The starting design was a helical minibinder of 78 residues, modelled with its first, third and fourth helices against a mostly helical face of cytochrome c from Planctomycetaceae. None of these binders was made or assayed, so every structure and effect on binding is a prediction.

Target sequence: MLSLHSARARWMTGAFLLLALALTEGIYYRATTAADKEDQSLSVFMRKKLDASSKILEGITTEDSQLVVQGADALLAMSKTEIWNVLLDQDYRDFNTEFRGSVRKLRDAAEKGNFDNATLQWMDAVKSCVECHKYVRSQRPVVK

Starting binder sequence: QDTLNMTPEEQVAYLEELAAEFRALGPDESSPNVGDQFVEFVEARGGVEFLAQNSGKSEEEVKQIAAQFLIWDIEDAQ

Predicted starting complex, target first:
Amino acid sequence: MLSLHSARARWMTGAFLLLALALTEGIYYRATTAADKEDQSLSVFMRKKLDASSKILEGITTEDSQLVVQGADALLAMSKTEIWNVLLDQDYRDFNTEFRGSVRKLRDAAEKGNFDNATLQWMDAVKSCVECHKYVRSQRPVVK
Amino acid sequence: QDTLNMTPEEQVAYLEELAAEFRALGPDESSPNVGDQFVEFVEARGGVEFLAQNSGKSEEEVKQIAAQFLIWDIEDAQ
């Protein structure tokens, strides 16, 4: 029985461990690939919203008009993507129009160097986001 | 079955390309009917039926979205 420490036994043990590692890597790769795919689509979208908002806040506080413009343009682009995903509901469209109006005014104020007005327009945009979240919650869940 | 569904991002990119082509024709962007003119442009290229098939929306819903999309595209460029 102790002769199973022979070179053959060690070689077979090594091969088993390599196979176990390969299977573990394959399972991990598939799980991480699937999770990364789902996580990437949601994470990329959420990261873009966060990045845009962070640029606007940083730009307002540092009086960097180009940073505010970059964040505002990103929000306007994402809002166009959301039209395709949202219900064709007049209240939802009106909310998006109001939000986009505030973001355009924020951009214009920053381009003119008026960071006080940019702050006020950003507050209006955030208010529109809060009202939209309240509206969406009132429509969810329809699970019964 | 190998049905290719477009992601929302791909659908928007498709509309963005069509909007760029339409606007290159020099339409009157101040016209109250410019969104409807864009819908006609998209429809003439088979885009309304294509997007409906790949988004799960009706053709009427696609037309409404396309019209609104162009109006927003114009506003964003200002």

The target's W84 sat among binder residues Q11, V12 and L15 of helix 1, L51 and S55 of helix 3, and V62 and I65 of helix 4. Further along helix 4, the binder's F69 and W72 lay against the target, and its acidic D73, E75 and D76 met a basic patch formed by the target's K80, R100 and R104. Each round made a swap in the working design, meaning the best binder so far.

Round 1 changed D to F at position 76, near the end of helix 4. The aspartate had formed salt bridges with the target's K80 and R100, touched its L76 and made a backbone hydrogen bond with its R107. The swap was predicted to weaken binding greatly and was dropped. The variant could not be placed reliably on the target, but removing a negative charge from such basic surroundings was the likely cost.

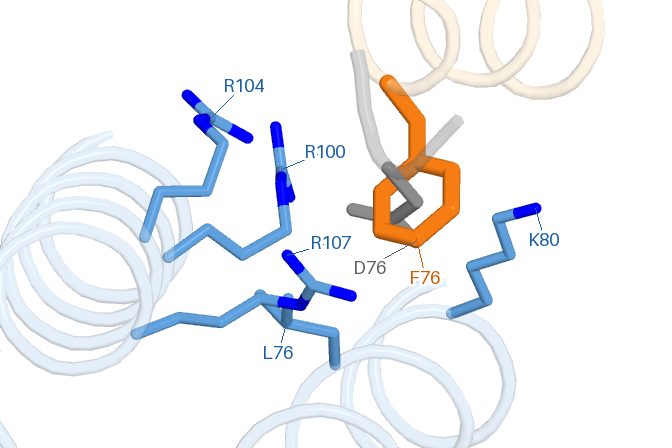
D to F at binder position 76 near target L76, K80, R100, R104 and R107, with the old side chain gray, the new one orange and target residues blue. In every panel, a dashed line is a polar contact in that particular model; the description keeps to bonds found in a majority of the models.

Round 2 swapped W to Q at position 72, where the tryptophan had lain across the target's K80, I83, N96 and R100. This was predicted to diminish binding, so the tryptophan stayed. The variant's position on the target was uncertain, though glutamine presumably could not cover the surface that a broad ring had.

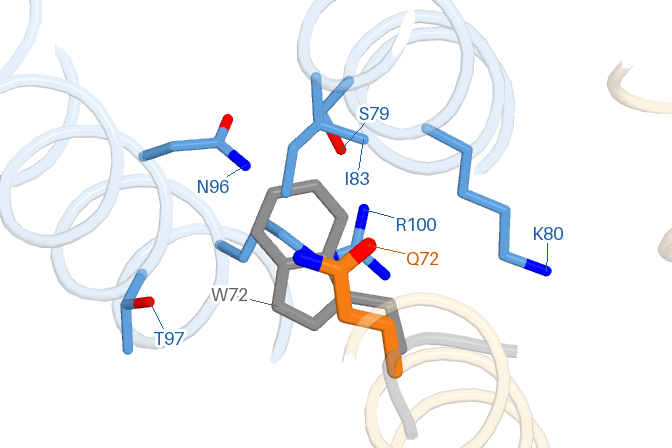
W to Q at binder position 72, among target K80, I83, N96 and R100.

In round 3 the swap was E to P at position 16, a helix 1 residue that only grazed the target's K80. It was predicted to weaken binding and was set aside. There was no dependable model of the complex to inspect, but proline lacks the backbone amide hydrogen that a helix uses, and it may have distorted helix 1.

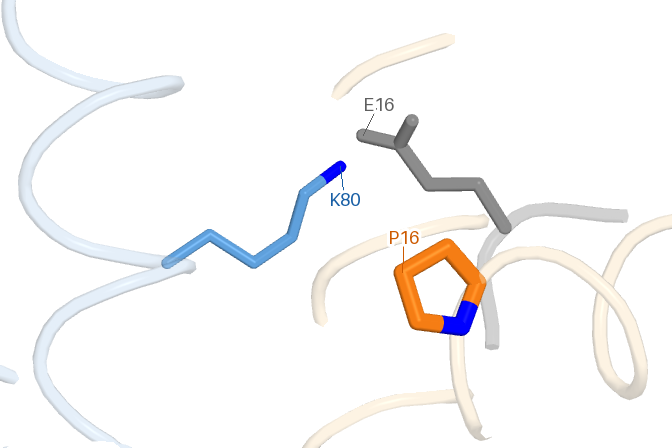
E to P at binder position 16, beside target K80.

Round 4 changed V to T at position 12, where the valine had rested against the target's T81 and W84. The swap was predicted to strengthen binding and entered the working design. Threonine still touched T81 and now formed a hydrogen bond with W84, while the binder's P8 gained contact with W84 and its E9 with T81. A hydroxyl on a side chain of nearly the same shape probably satisfied a polar group on the tryptophan without spoiling the fit.

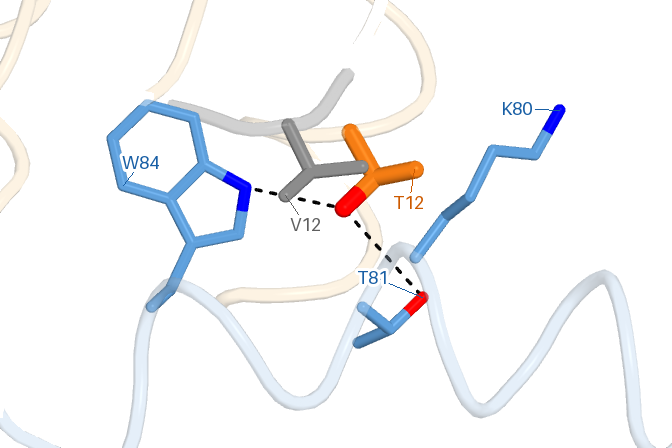
V to T at binder position 12, with target K80, T81 and W84.

Round 5 tried L to K at position 51, in helix 3, where the leucine also leaned on the target's W84. This was predicted to diminish binding, and the leucine was retained. Lysine still reached W84, but the tryptophan lost its contact with the binder's P8 and its hydrogen bond with T12. A charge in this largely nonpolar cluster may have unsettled the way the ring was seated.

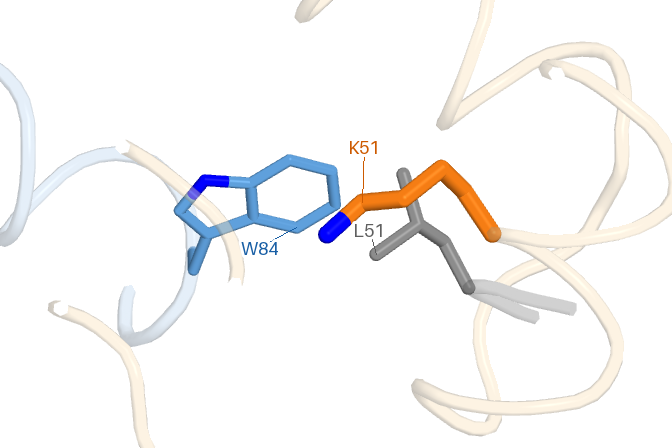
L to K at binder position 51, next to target W84.

Round 6 swapped F to L at position 69, where the helix 4 phenylalanine had pressed against the target's K80. Predicted to boost binding, the leucine was carried forward. It kept the K80 contact, and the binder's E16 gained a salt bridge to that lysine, although binder E75 and D76 lost their packing against target R104 and L76, respectively. The smaller side chain perhaps left K80 room to meet the acid on helix 1.

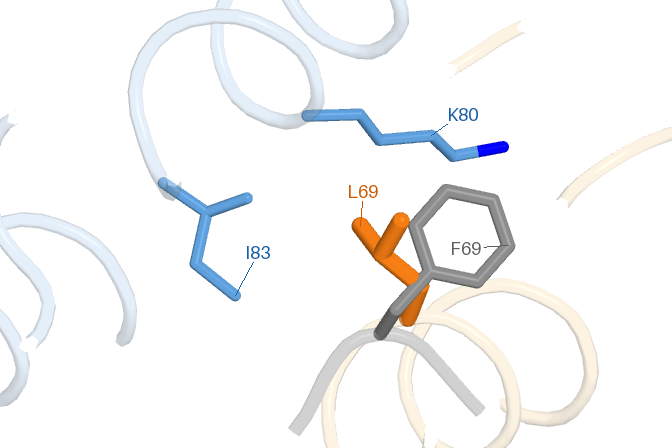
F to L at binder position 69, with target K80 and I83.

Round 7 changed K to F at position 57, a binder loop residue that lay alongside the target's W84 in the working design. The swap was predicted to weaken binding and was discarded. Phenylalanine touched W84 too, but the binder's L51 no longer did, suggesting that the rigid ring displaced a useful neighbour.

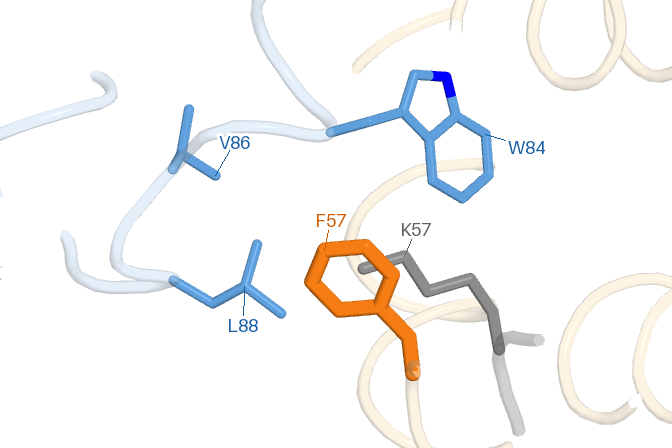
K to F at binder position 57, near target W84, V86 and L88.

In round 8 the swap was W to F at position 72, whose indole still spanned the target's K80, I83, N96 and R100. It was predicted to diminish binding and was not kept. Phenylalanine held on to K80 and R100 but missed I83 and N96, and the binder's D76 lost its salt bridge to K80. An aromatic ring alone was apparently not enough without tryptophan's reach or polar group.

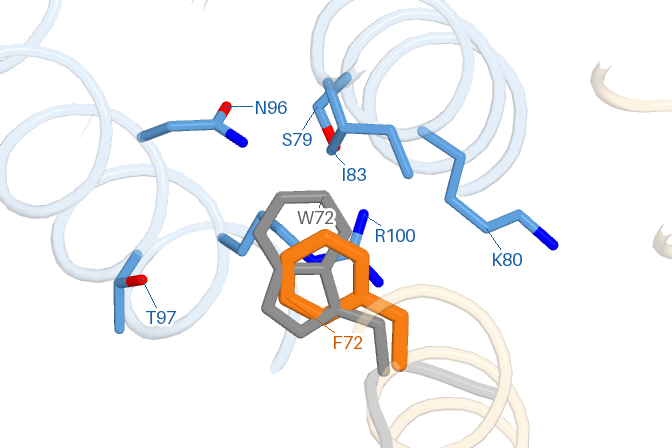
W to F at binder position 72, among target K80, I83, N96 and R100.

Round 9 repeated W to Q at position 72, replacing the same ring over target K80, I83, N96 and R100, now in a binder carrying T12 and L69. Again the swap was predicted to weaken binding and was dropped. Glutamine touched only R100, and the binder's L69 came away from K80, which supported the idea that too little surface was left covered.

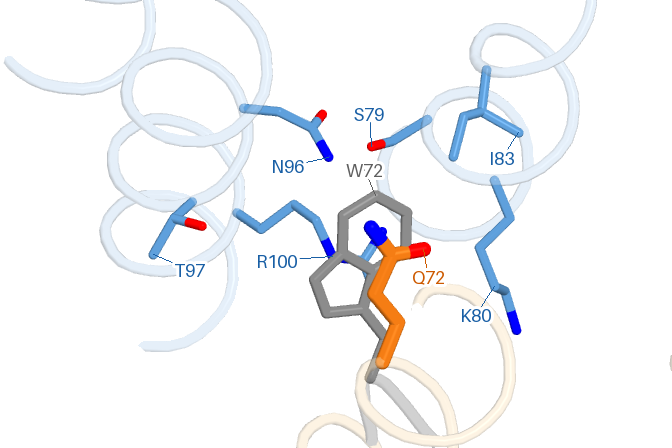
W to Q at binder position 72, with target K80, I83, N96 and R100.

Round 10 made the swap W to N at position 72, again starting from the tryptophan's contacts with target K80, I83, N96 and R100. This was predicted to diminish binding severely, and the working design stood. Asparagine retained only R100, while K80 lost both its contact with binder L69 and its salt bridge with binder D76. Being shorter than glutamine, it probably left still more of the site empty.

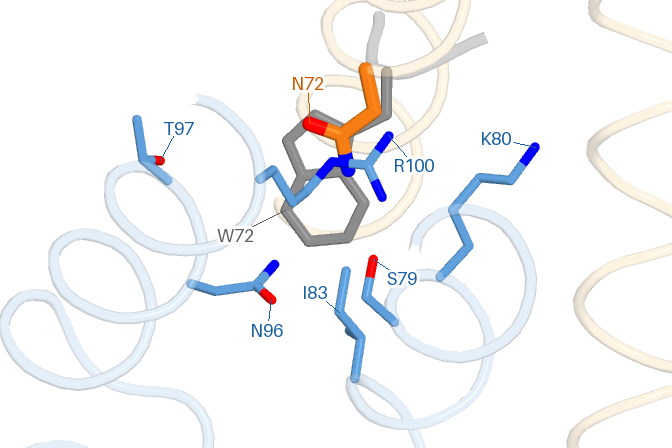
W to N at binder position 72, facing target K80, I83, N96 and R100.

Round 11 changed E to Y at position 16, where the glutamate was by now paired with the target's K80. Tyrosine was predicted to weaken binding and went no further. It lay against the lysine in place of the salt bridge, and the binder's T12 gained a hydrogen bond to the K80 backbone. A bulky, uncharged ring seemed a poorer partner for the lysine's charged tip.

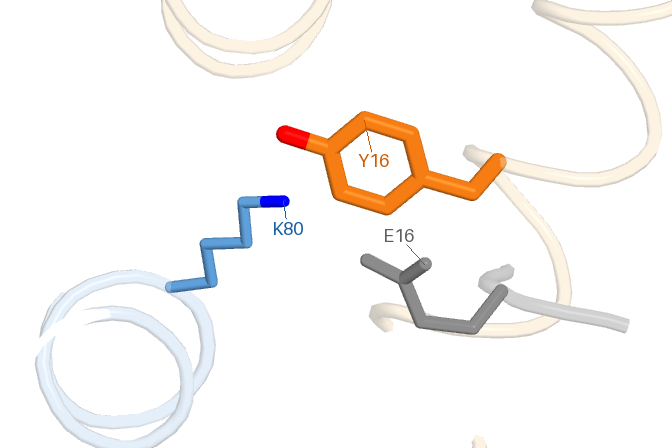
E to Y at binder position 16, beside target K80.

Round 12 swapped S to M at position 55, where the small helix 3 serine had tucked against the target's W84. The change was predicted to weaken binding sharply and was rejected. Methionine found no lasting contact with the target, and the binder's T12 slipped off target T81. Most likely there was no room for a long side chain so close to W84.

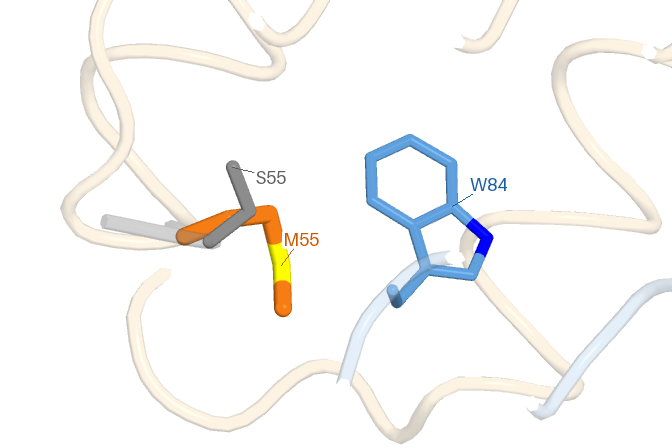
S to M at binder position 55, next to target W84.

Round 13 tried E to Q at position 16, replacing the acid that bridged to the target's K80 with its amide. Predicted binding was essentially unchanged, and the glutamate stayed. Glutamine only brushed K80, while the binder's T12 gained a hydrogen bond to that lysine's backbone. Either the glutamate's salt bridge was worth little or the new bond made up for it.

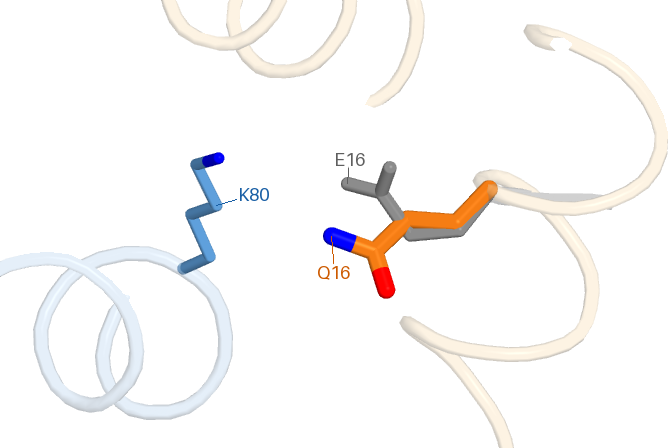
E to Q at binder position 16 near target K80, with the old binder laid onto the new pose.

In round 14 the swap was W to Y at position 72, in the site lined by the target's K80, I83, N96 and R100. It was predicted to leave binding about the same, so the tryptophan remained. Tyrosine lay against K80 and R100 and formed a hydrogen bond with N96, although binder Q68 let go of I83, and binder L69 and D76 let go of K80. Given how phenylalanine had fared, the hydroxyl's reach to N96 plausibly offset those losses.

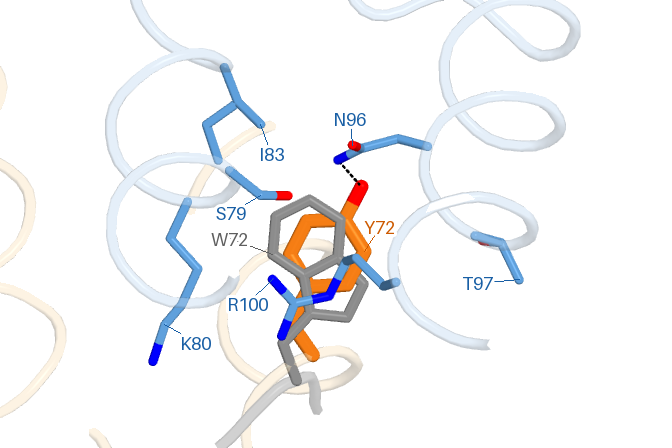
W to Y at binder position 72, among target K80, I83, N96 and R100.

Round 15 changed E to D at position 16, shortening the side chain that formed a salt bridge with the target's K80. This was predicted to strengthen binding, and the aspartate joined the working design. It kept the bridge, while the binder's D76 gave up its own to K80. The contacts did not fully explain the gain, but a shorter, less flexible acid may have paid less to hold the lysine.

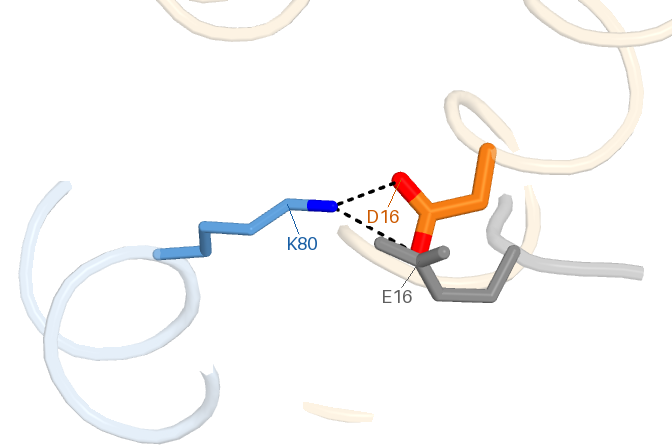
E to D at binder position 16, beside target K80.

Round 16 swapped D to W at position 76, where the aspartate now paired with the target's R100 and R104. The swap was predicted to diminish binding greatly and was not adopted. Tryptophan touched only the target's L76, and the neighbouring binder residue E75 lost its salt bridge to R104. As with phenylalanine here, nonpolar bulk seemed unable to stand in for the charge.

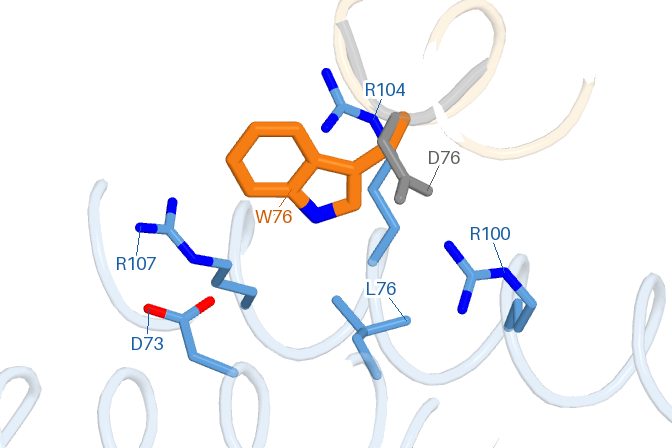
D to W at binder position 76, with target L76, R100, R104 and R107.

The best design overall carried V to T at position 12, E to D at position 16 and F to L at position 69. Together these were predicted to boost binding greatly over the start, and the interface was modelled with confidence.

Final binder sequence: QDTLNMTPEEQTAYLDELAAEFRALGPDESSPNVGDQFVEFVEARGGVEFLAQNSGKSEEEVKQIAAQLLIWDIEDAQ

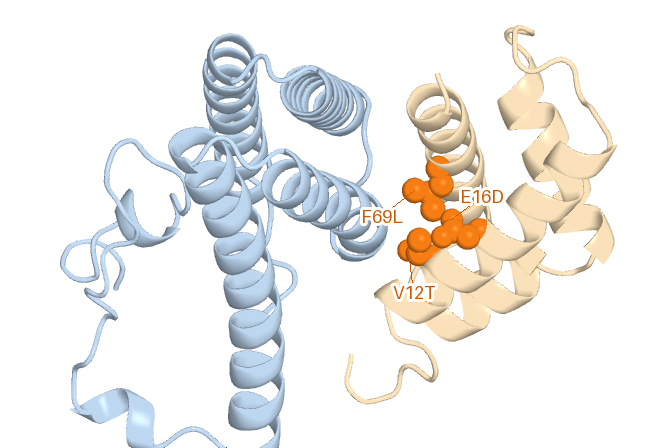
The whole final complex, with the target pale blue, the binder pale orange and the side chains that differ from the start as orange spheres.

Taken together, the predictions favored a close, uncrowded fit around the target's W84, supplied by the binder's P8, Q11, T12, L15, L51, S55, K57 and I65. Position 12 did better with a compact side chain able to form a hydrogen bond, position 51 with a nonpolar one and position 55 with a small one. A positive charge at 51, a long side chain at 55 and an aromatic ring at 57 were the things to avoid.

Around the target's K80, the predictions favored a short acid at binder position 16, with proline and tyrosine both unwelcome, and leucine over phenylalanine at 69. The binder's D73 also paired with that lysine, though it was never varied. Binder position 72 called for a large aromatic with a polar group, tryptophan or tyrosine, that could stretch from the target's R100 to its N96. At the end of helix 4, the binder's E75 and D76 matched the target's arginines, and the predictions strongly favored keeping the acid at 76 over trading it for an aromatic ring.